# Fitting a helical minibinder to a class 2 adenylate cyclase

A surface that mixes oily side chains with charged ones poses a double problem: a binder has to cover the greasy parts without burying a charge that has no partner. This site, on adenylate cyclase class 2 from Leeuwenhoekiella, offered tyrosines and leucines alongside arginine, lysine and acidic residues, spread over a helix, strands and loops. All structures and binding outcomes here were predicted computationally, not measured.

The target: MYEVELKVKLEDYYATRKNILKIQPTSTILYEYFDRYYDLNNTLTSSEQELRLRTKTNLVTSQESHFLTFKDSPFDLYSKSKPEFESEIIDPIAIDSLLKKLNYKESLSYKKNCEVFNVVFENNELEVSLVKIRGLKDSFLEVETLSETLNNTSNLLKILHRYLTEIKLSESQICTAYYVDMFKEVREAE

The 65-residue starting binder: MTKEELEAEVKAYRNFFESYFEDFKNPDNYRELYKNLLEFFKELIKRTGGTATEEDLEELMKKYF

Predicted complex (target, then binder):
Amino acid sequence: MYEVELKVKLEDYYATRKNILKIQPTSTILYEYFDRYYDLNNTLTSSEQELRLRTKTNLVTSQESHFLTFKDSPFDLYSKSKPEFESEIIDPIAIDSLLKKLNYKESLSYKKNCEVFNVVFENNELEVSLVKIRGLKDSFLEVETLSETLNNTSNLLKILHRYLTEIKLSESQICTAYYVDMFKEVREAE
Amino acid sequence: MTKEELEAEVKAYRNFFESYFEDFKNPDNYRELYKNLLEFFKELIKRTGGTATEEDLEELMKKYF
Repeated sequence: MYEVELKVKLEDYYATRKNILKIQPTSTILYEYFDRYYDLNNTLTSSEQELRLRTKTNLVTSQESHFLTFKDSPFDLYSKSKPEFESEIIDPIAIDSLLKKLNYKESLSYKKNCEVFNVVFENNELEVSLVKIRGLKDSFLEVETLSETLNNTSNLLKILHRYLTEIKLSESQICTAYYVDMFKEVREAE
Repeated sequence: MTKEELEAEVKAYRNFFESYFEDFKNPDNYRELYKNLLEFFKELIKRTGGTATEEDLEELMKKYF
């Protein structure tokens, strides 16, 4: 699967939220994500690859689900969209132990709180997230969809740009930095 | 959805915004957020069906907001 994604640094969380709701999402869920990133001697980082163990907690029900995700190097340098390989897993403790036994080390972990909206726009299912990360000052929007083929990713990126315009976000607000790099900047400034 | 399920939704949204947004109690932000959440929960009740009413929602909003 190819993840087609845009990230936006928000100036006004509440105004953006209001604009998202005008399109009437098909669902809205409050999640906490606990993300752990693993690397082997900087091998993945040097290729712009990611290995992530995620726990999603539904903040209304307390139900947890867990995912192991590999994101390959970007196929689009502007959006930083990546091929994605993801599976739900049952036992995150076992997976953490497995990765550590293979000499992977946790390079970063953080929690992000997301208001996640599922939206149908131009006949495509979009996942739109309003994101707040503890330890980072800014709020973000992530809009994403999946493609089975690389050939369709260019069209899907155009649809994501039109969605951002529809919710009154400008292209100048698009953020290409990874969250991991934002944490490095925060730590270096301290 | 039931009234109990609606209460869980209202409480979770209150906690989410209170915990992560220091300006939540700013009167201008609060007033606009309150209106937005009220309409959001009304649509949620309508979409999910069940026994919860708009009167139940008004009671819960006053309790938590």

Each mutant was compared with the baseline, the best design up to that point. Residues belong to the binder unless labelled as the target's.

## F17L+E43L

F17, on the first helix, packed against target Y13 and Y14, while E43 had no steady contact. The mutant was predicted to bind less avidly than the baseline. Neither leucine held on to the target, so L17 may have been too short to reach the tyrosines.

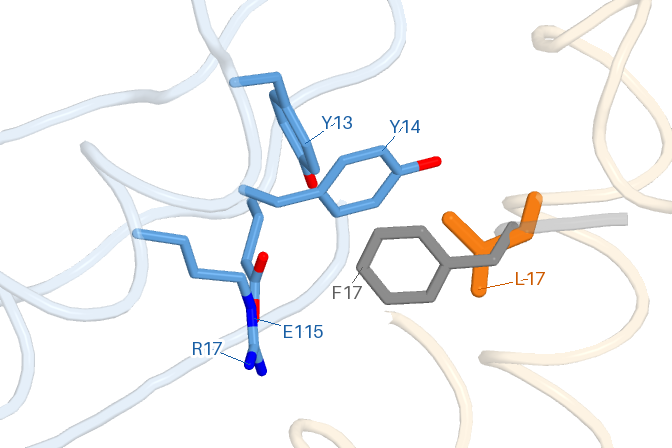
F17L near target Y13 and Y14, with the old side chain gray, the new one orange and target residues blue. Dashes in these pictures mark polar contacts in a single prediction; the text follows the consensus of the predictions, so the two can differ.

## N36I+F40A

On the second helix, N36 hydrogen-bonded to target R17, and F40 lay against target L21 and T28. Predicted binding deteriorated sharply, leaving no reliable bound structure. Losing a polar partner and a large nonpolar surface together was plausibly too much.

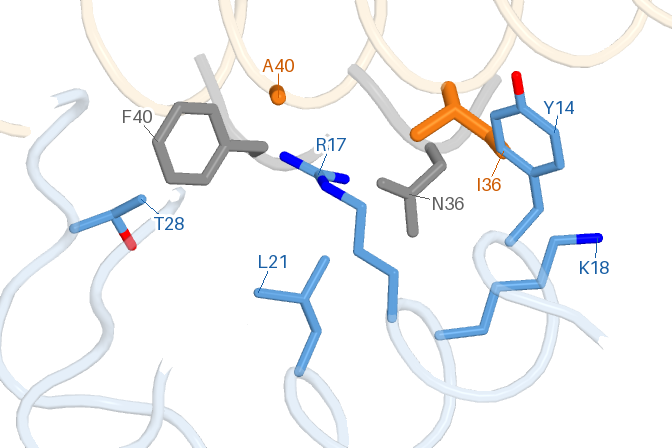
N36I and F40A near target R17, K18, L21 and T28.

## Y13L+N36S

Y13 rested on target L30, and N36 still paired with target R17. Computed affinity fell far below the baseline. The binder could not be placed with confidence, so the cause might have been the missing ring, the shortened polar side chain or both.

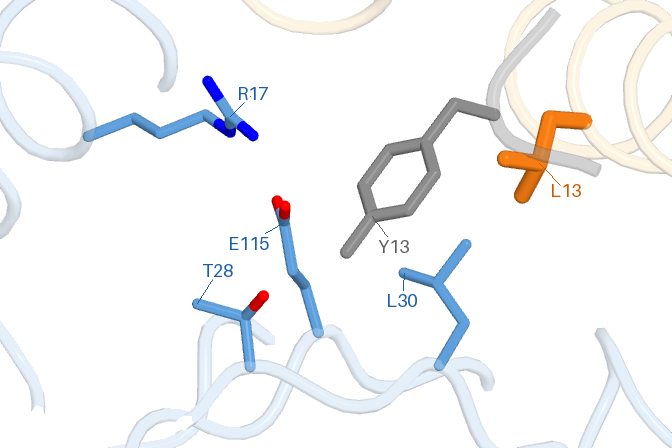
Y13L near target R17, T28 and L30.

## L33I+L37F

L33 packed on target Y14, and L37 only grazed target R17. Recognition was expected to improve, and this became the baseline. I33 kept the tyrosine contact, while F37 settled against the arginine, a pairing that often suits aromatic rings. F16 also reached target L59. Together these may have outweighed the loss of N36's hydrogen bond.

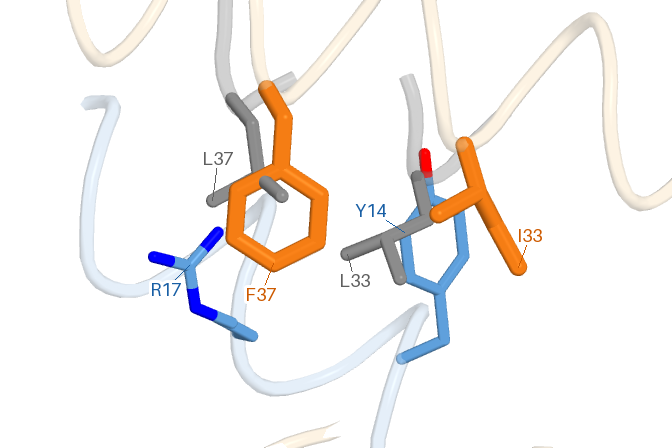
L33I and L37F near target Y14 and R17.

## I33L+N36G

I33 sat against target Y14, and N36 now leaned on target K18. The mutant was likely to bind about as well as the baseline, which stayed. L33 still met the tyrosine, but G36 made no lasting contact, and E32 lost its salt bridge to target K18. Apparently the contacts with that lysine contributed little here.

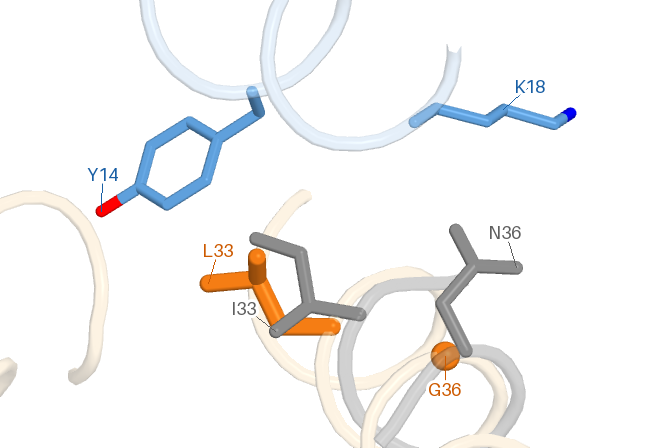
I33L and N36G near target Y14 and K18.

## F16Y+I33L+F40Q

F16 touched target L30, L59, N113 and C114, I33 touched target Y14, and F40 covered target L21 and T28. Modelled binding deteriorated severely, and no dependable complex emerged. Since I33L had just been tolerated, suspicion fell on the added polarity at 16 or 40, without separating them.

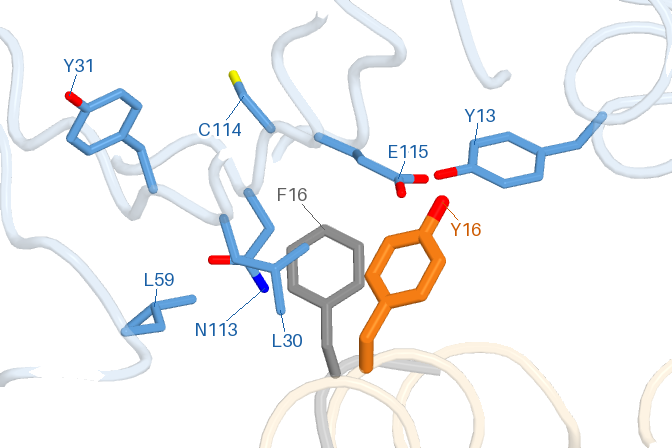
F16Y, laid onto the earlier design's pose, near target L30, L59, N113 and C114.

## I33L+F40A

I33 again started against target Y14, and F40 against target L21 and T28. Predicted affinity dropped steeply. L33 preserved its contact, whereas A40 merely brushed target R17 and L21. Alanine probably left a gap, offering neither bulk nor a polar group.

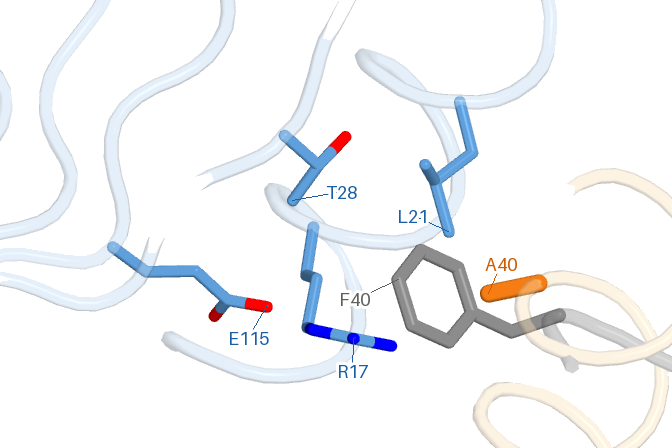
F40A near target R17, L21 and T28.

## E9D+I33L

E9, on the first helix, lay against V60 in a target loop, and I33 against target Y14. Recognition was expected to weaken. Both replacements kept those contacts, though E32's salt bridge disappeared, as it had harmlessly before. The contacts did not explain the decline; aspartate's poorer fit in helices was one possibility.

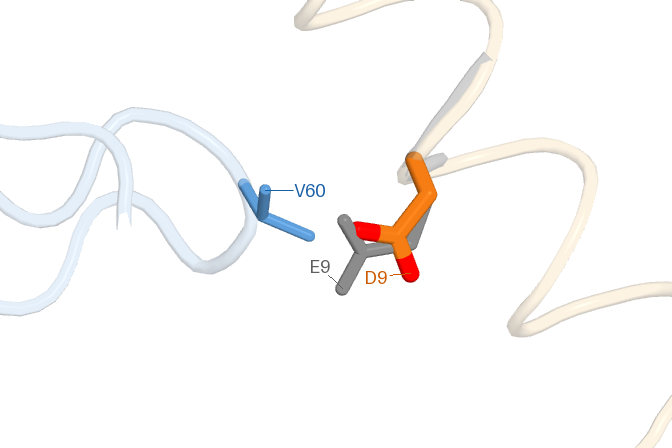
E9D beside target V60.

## F37L+F40Q

F37 packed on target R17, and F40 on target L21 and T28. This mutant was predicted to bind more avidly and became the baseline. L37 hardly touched the arginine, but Q40 hydrogen-bonded to it. In the binder's loop, F21 and D23 engaged target Y14, D23 through a hydrogen bond, while F16 and F17 shed some packing.

F40Q had fared badly in a mutant that retained F37. Perhaps the smaller leucine gave glutamine room to reach the arginine, although other mutations also differed.

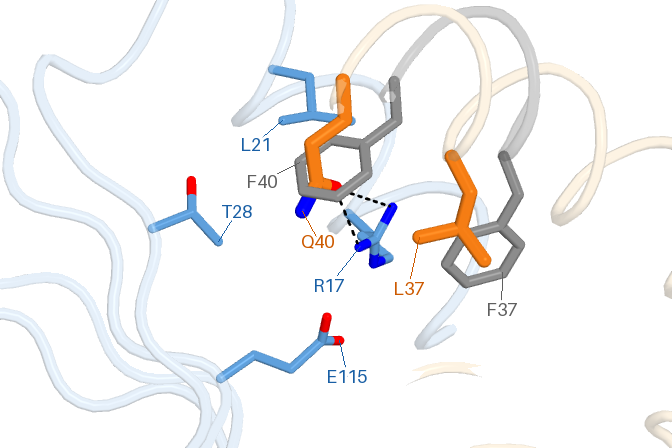
F37L and F40Q near target R17, L21 and T28.

## K35E+N36T

K35 had no steady contact, and N36 only skimmed target R17, K18 and L21. Computed binding improved, and both mutations were carried forward. T36 hydrogen-bonded to target R17 and packed on target K18 and L21, plausibly because threonine offers both a hydroxyl and a methyl. E32 also met target K18, while F17 lost target Y14. E35 made no lasting contact, but an indirect contribution could not be excluded.

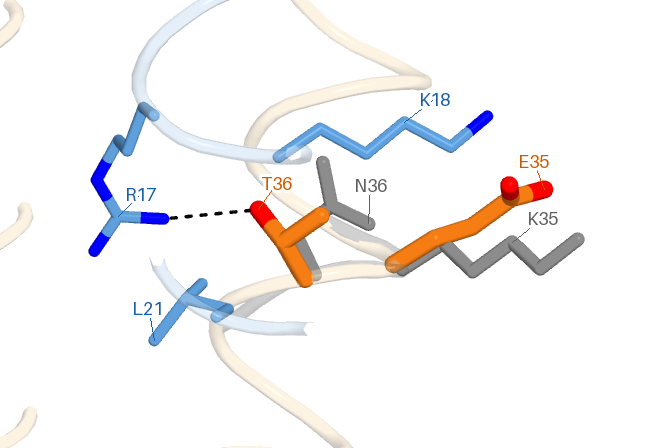
K35E and N36T, with target R17, K18 and L21.

## F16Y+L57V

F16 packed on target L30, N113 and E115; L57, on the third helix, had no steady contact. Predicted affinity matched the baseline, which was retained. Y16 kept that packing, added target L59 and hydrogen-bonded to the backbone of target N113, C114 and E115. V57 stayed off the interface. The new bonds may only have repaid the cost of taking a hydroxyl out of water.

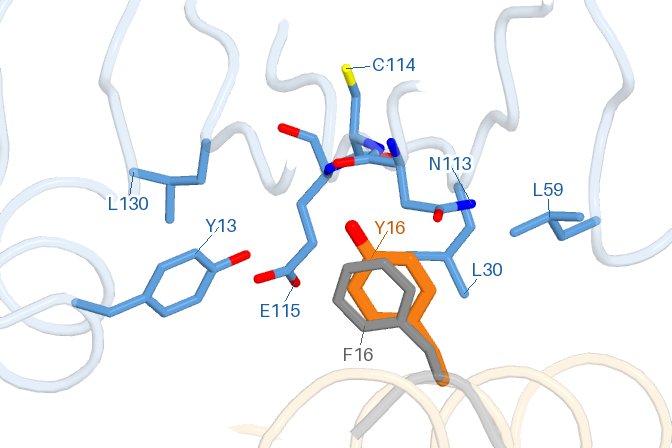
F16Y near target L30, L59, N113, C114 and E115.

## F24M+E32Q+L37Y

F24, in the loop, grazed target Y14, E32 lay on target K18, and L37 grazed target R17. Recognition was expected to deteriorate greatly. M24 lost contact, Q32 only brushed target Y14, and Y37 packed on the arginine. D23's hydrogen bond vanished too. A ring at 37 may again have suited Q40 poorly, or the loop may have needed F24.

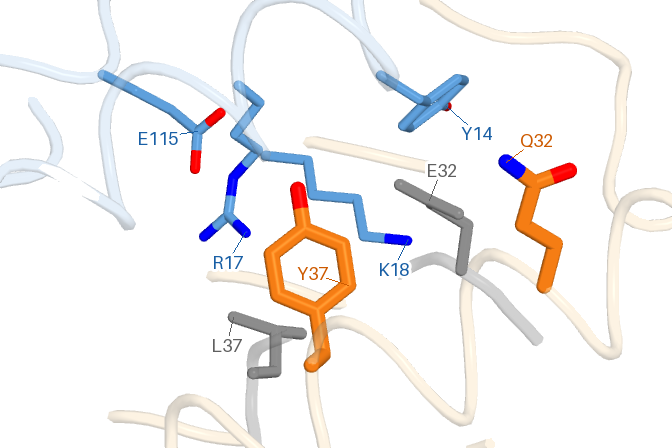
E32Q and L37Y near target Y14, R17 and K18.

## F16N+I33Y

F16 rested on target L30, N113 and E115, and I33 on target Y14. The mutant was likely to bind far less avidly, with no trustworthy bound arrangement. Asparagine removed the ring shared by phenylalanine and the tolerated tyrosine, while Y33 may have crowded a spot that accepted leucine and isoleucine.

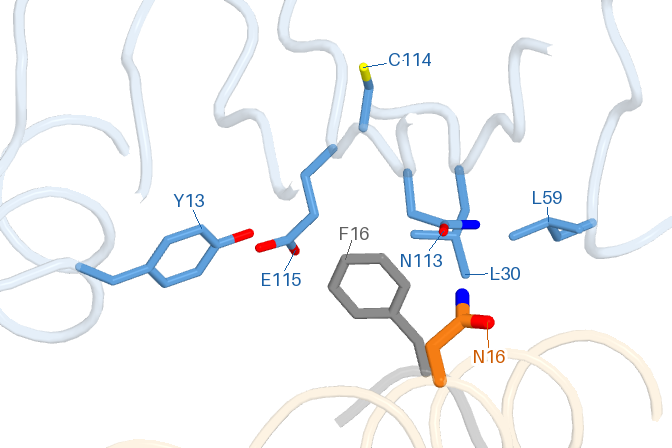
F16N, laid onto the earlier design's pose, near target L30, N113 and E115.

## E9L+F17W

E9 touched target V60, and F17 packed on target Y13 and R17. Modelled binding deteriorated. L9 kept its contact and W17 added target Y14, yet F21 lost that same tyrosine, and R47 lost its hydrogen bond to the backbone of target T26. The larger ring may have shifted the binder, though E9L could also have been responsible.

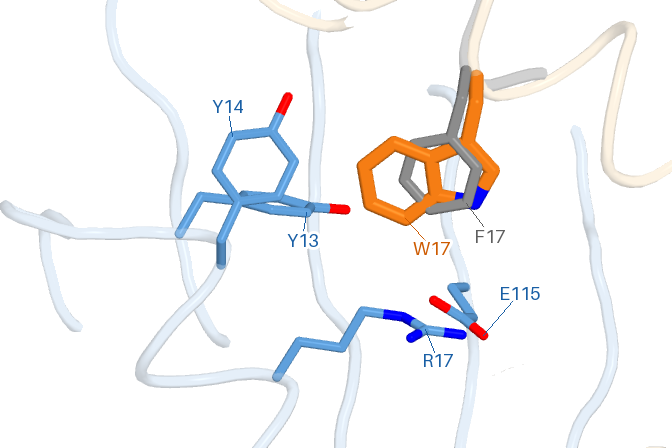
F17W near target Y13, Y14 and R17.

## E9A+F17I

The same positions changed, starting from E9 on target V60 and F17 on target Y13 and R17. Computed affinity decreased dramatically. A9 still met the valine, but I17 had no steady contact, and hydrogen bonds from D23 and R47 were lost. Like leucine, isoleucine seemed unable to match the ring's reach.

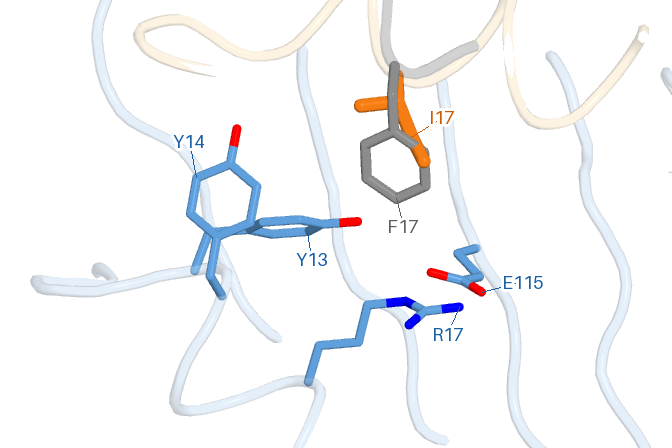
F17I near target Y13, Y14 and R17.

## E32R+I33L+L57V

E32 lay on target K18, I33 lay on target Y14, and L57 had no steady contact. Recognition was expected to improve, and all three mutations were kept. R32 formed a salt bridge with target D12 and packed on target Y14. L33 touched target Y14 and R17, while V57 stayed clear. F16 and F17 regained some packing. Because I33L and L57V had each appeared in neutral mutants, the new charge pair was the likeliest explanation, though it was never tested alone.

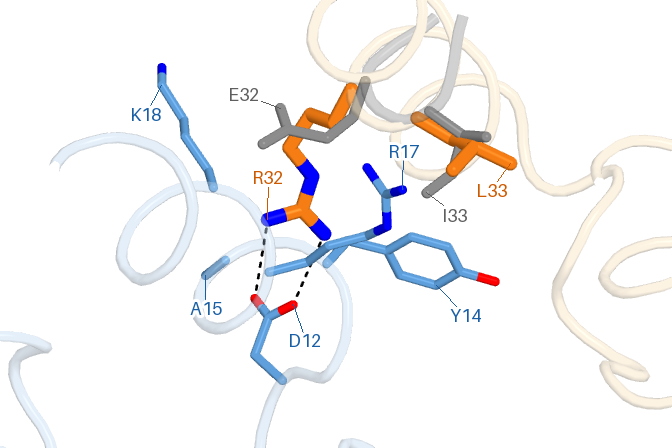
E32R and I33L near target D12, Y14 and R17.

## What this target wants from a binder

That last mutant was the best overall, predicted to bind far better than the start through a confidently modelled interface. Its net changes were E32R+K35E+N36T+F40Q+L57V.

The final sequence: MTKEELEAEVKAYRNFFESYFEDFKNPDNYRRLYETLLEQFKELIKRTGGTATEEDVEELMKKYF

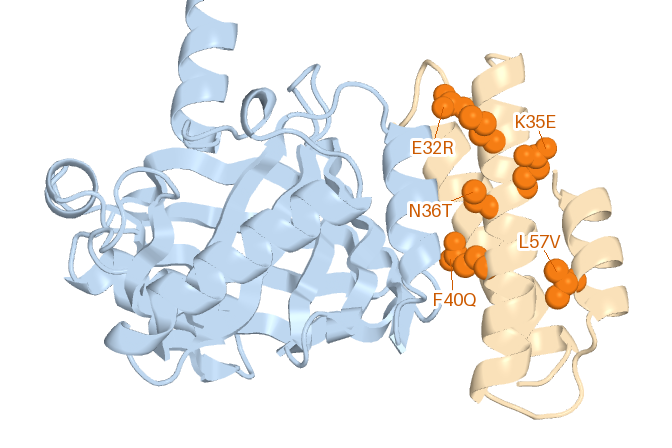
The final complex, with the target pale blue, the binder pale orange and side chains that differ from the start as orange spheres.

On the first helix, the predictions favored aromatic rings: Y13 against target L30, phenylalanine or tyrosine at 16 against target L30 and N113 through E115, and F17 against the target's tyrosines. E9 was best left in place beside target V60. Y20 and R47, never varied, hydrogen-bonded to target R134 and the backbone of target T26.

Along the target's helix, the predictions favored polar partners backed by moderate nonpolar bulk. T36 and Q40 hydrogen-bonded to target R17, with L37 alongside. R32 paired with target D12, leucine or isoleucine at 33 covered target Y14, and D23 hydrogen-bonded to that tyrosine.

The predictions argued against dropping the ring at 13, 16 or 17, enlarging it at 17, placing tyrosine at 33 or alanine at 40, and combining an aromatic 37 with Q40. Since every mutant carried several mutations, these preferences remain inferences.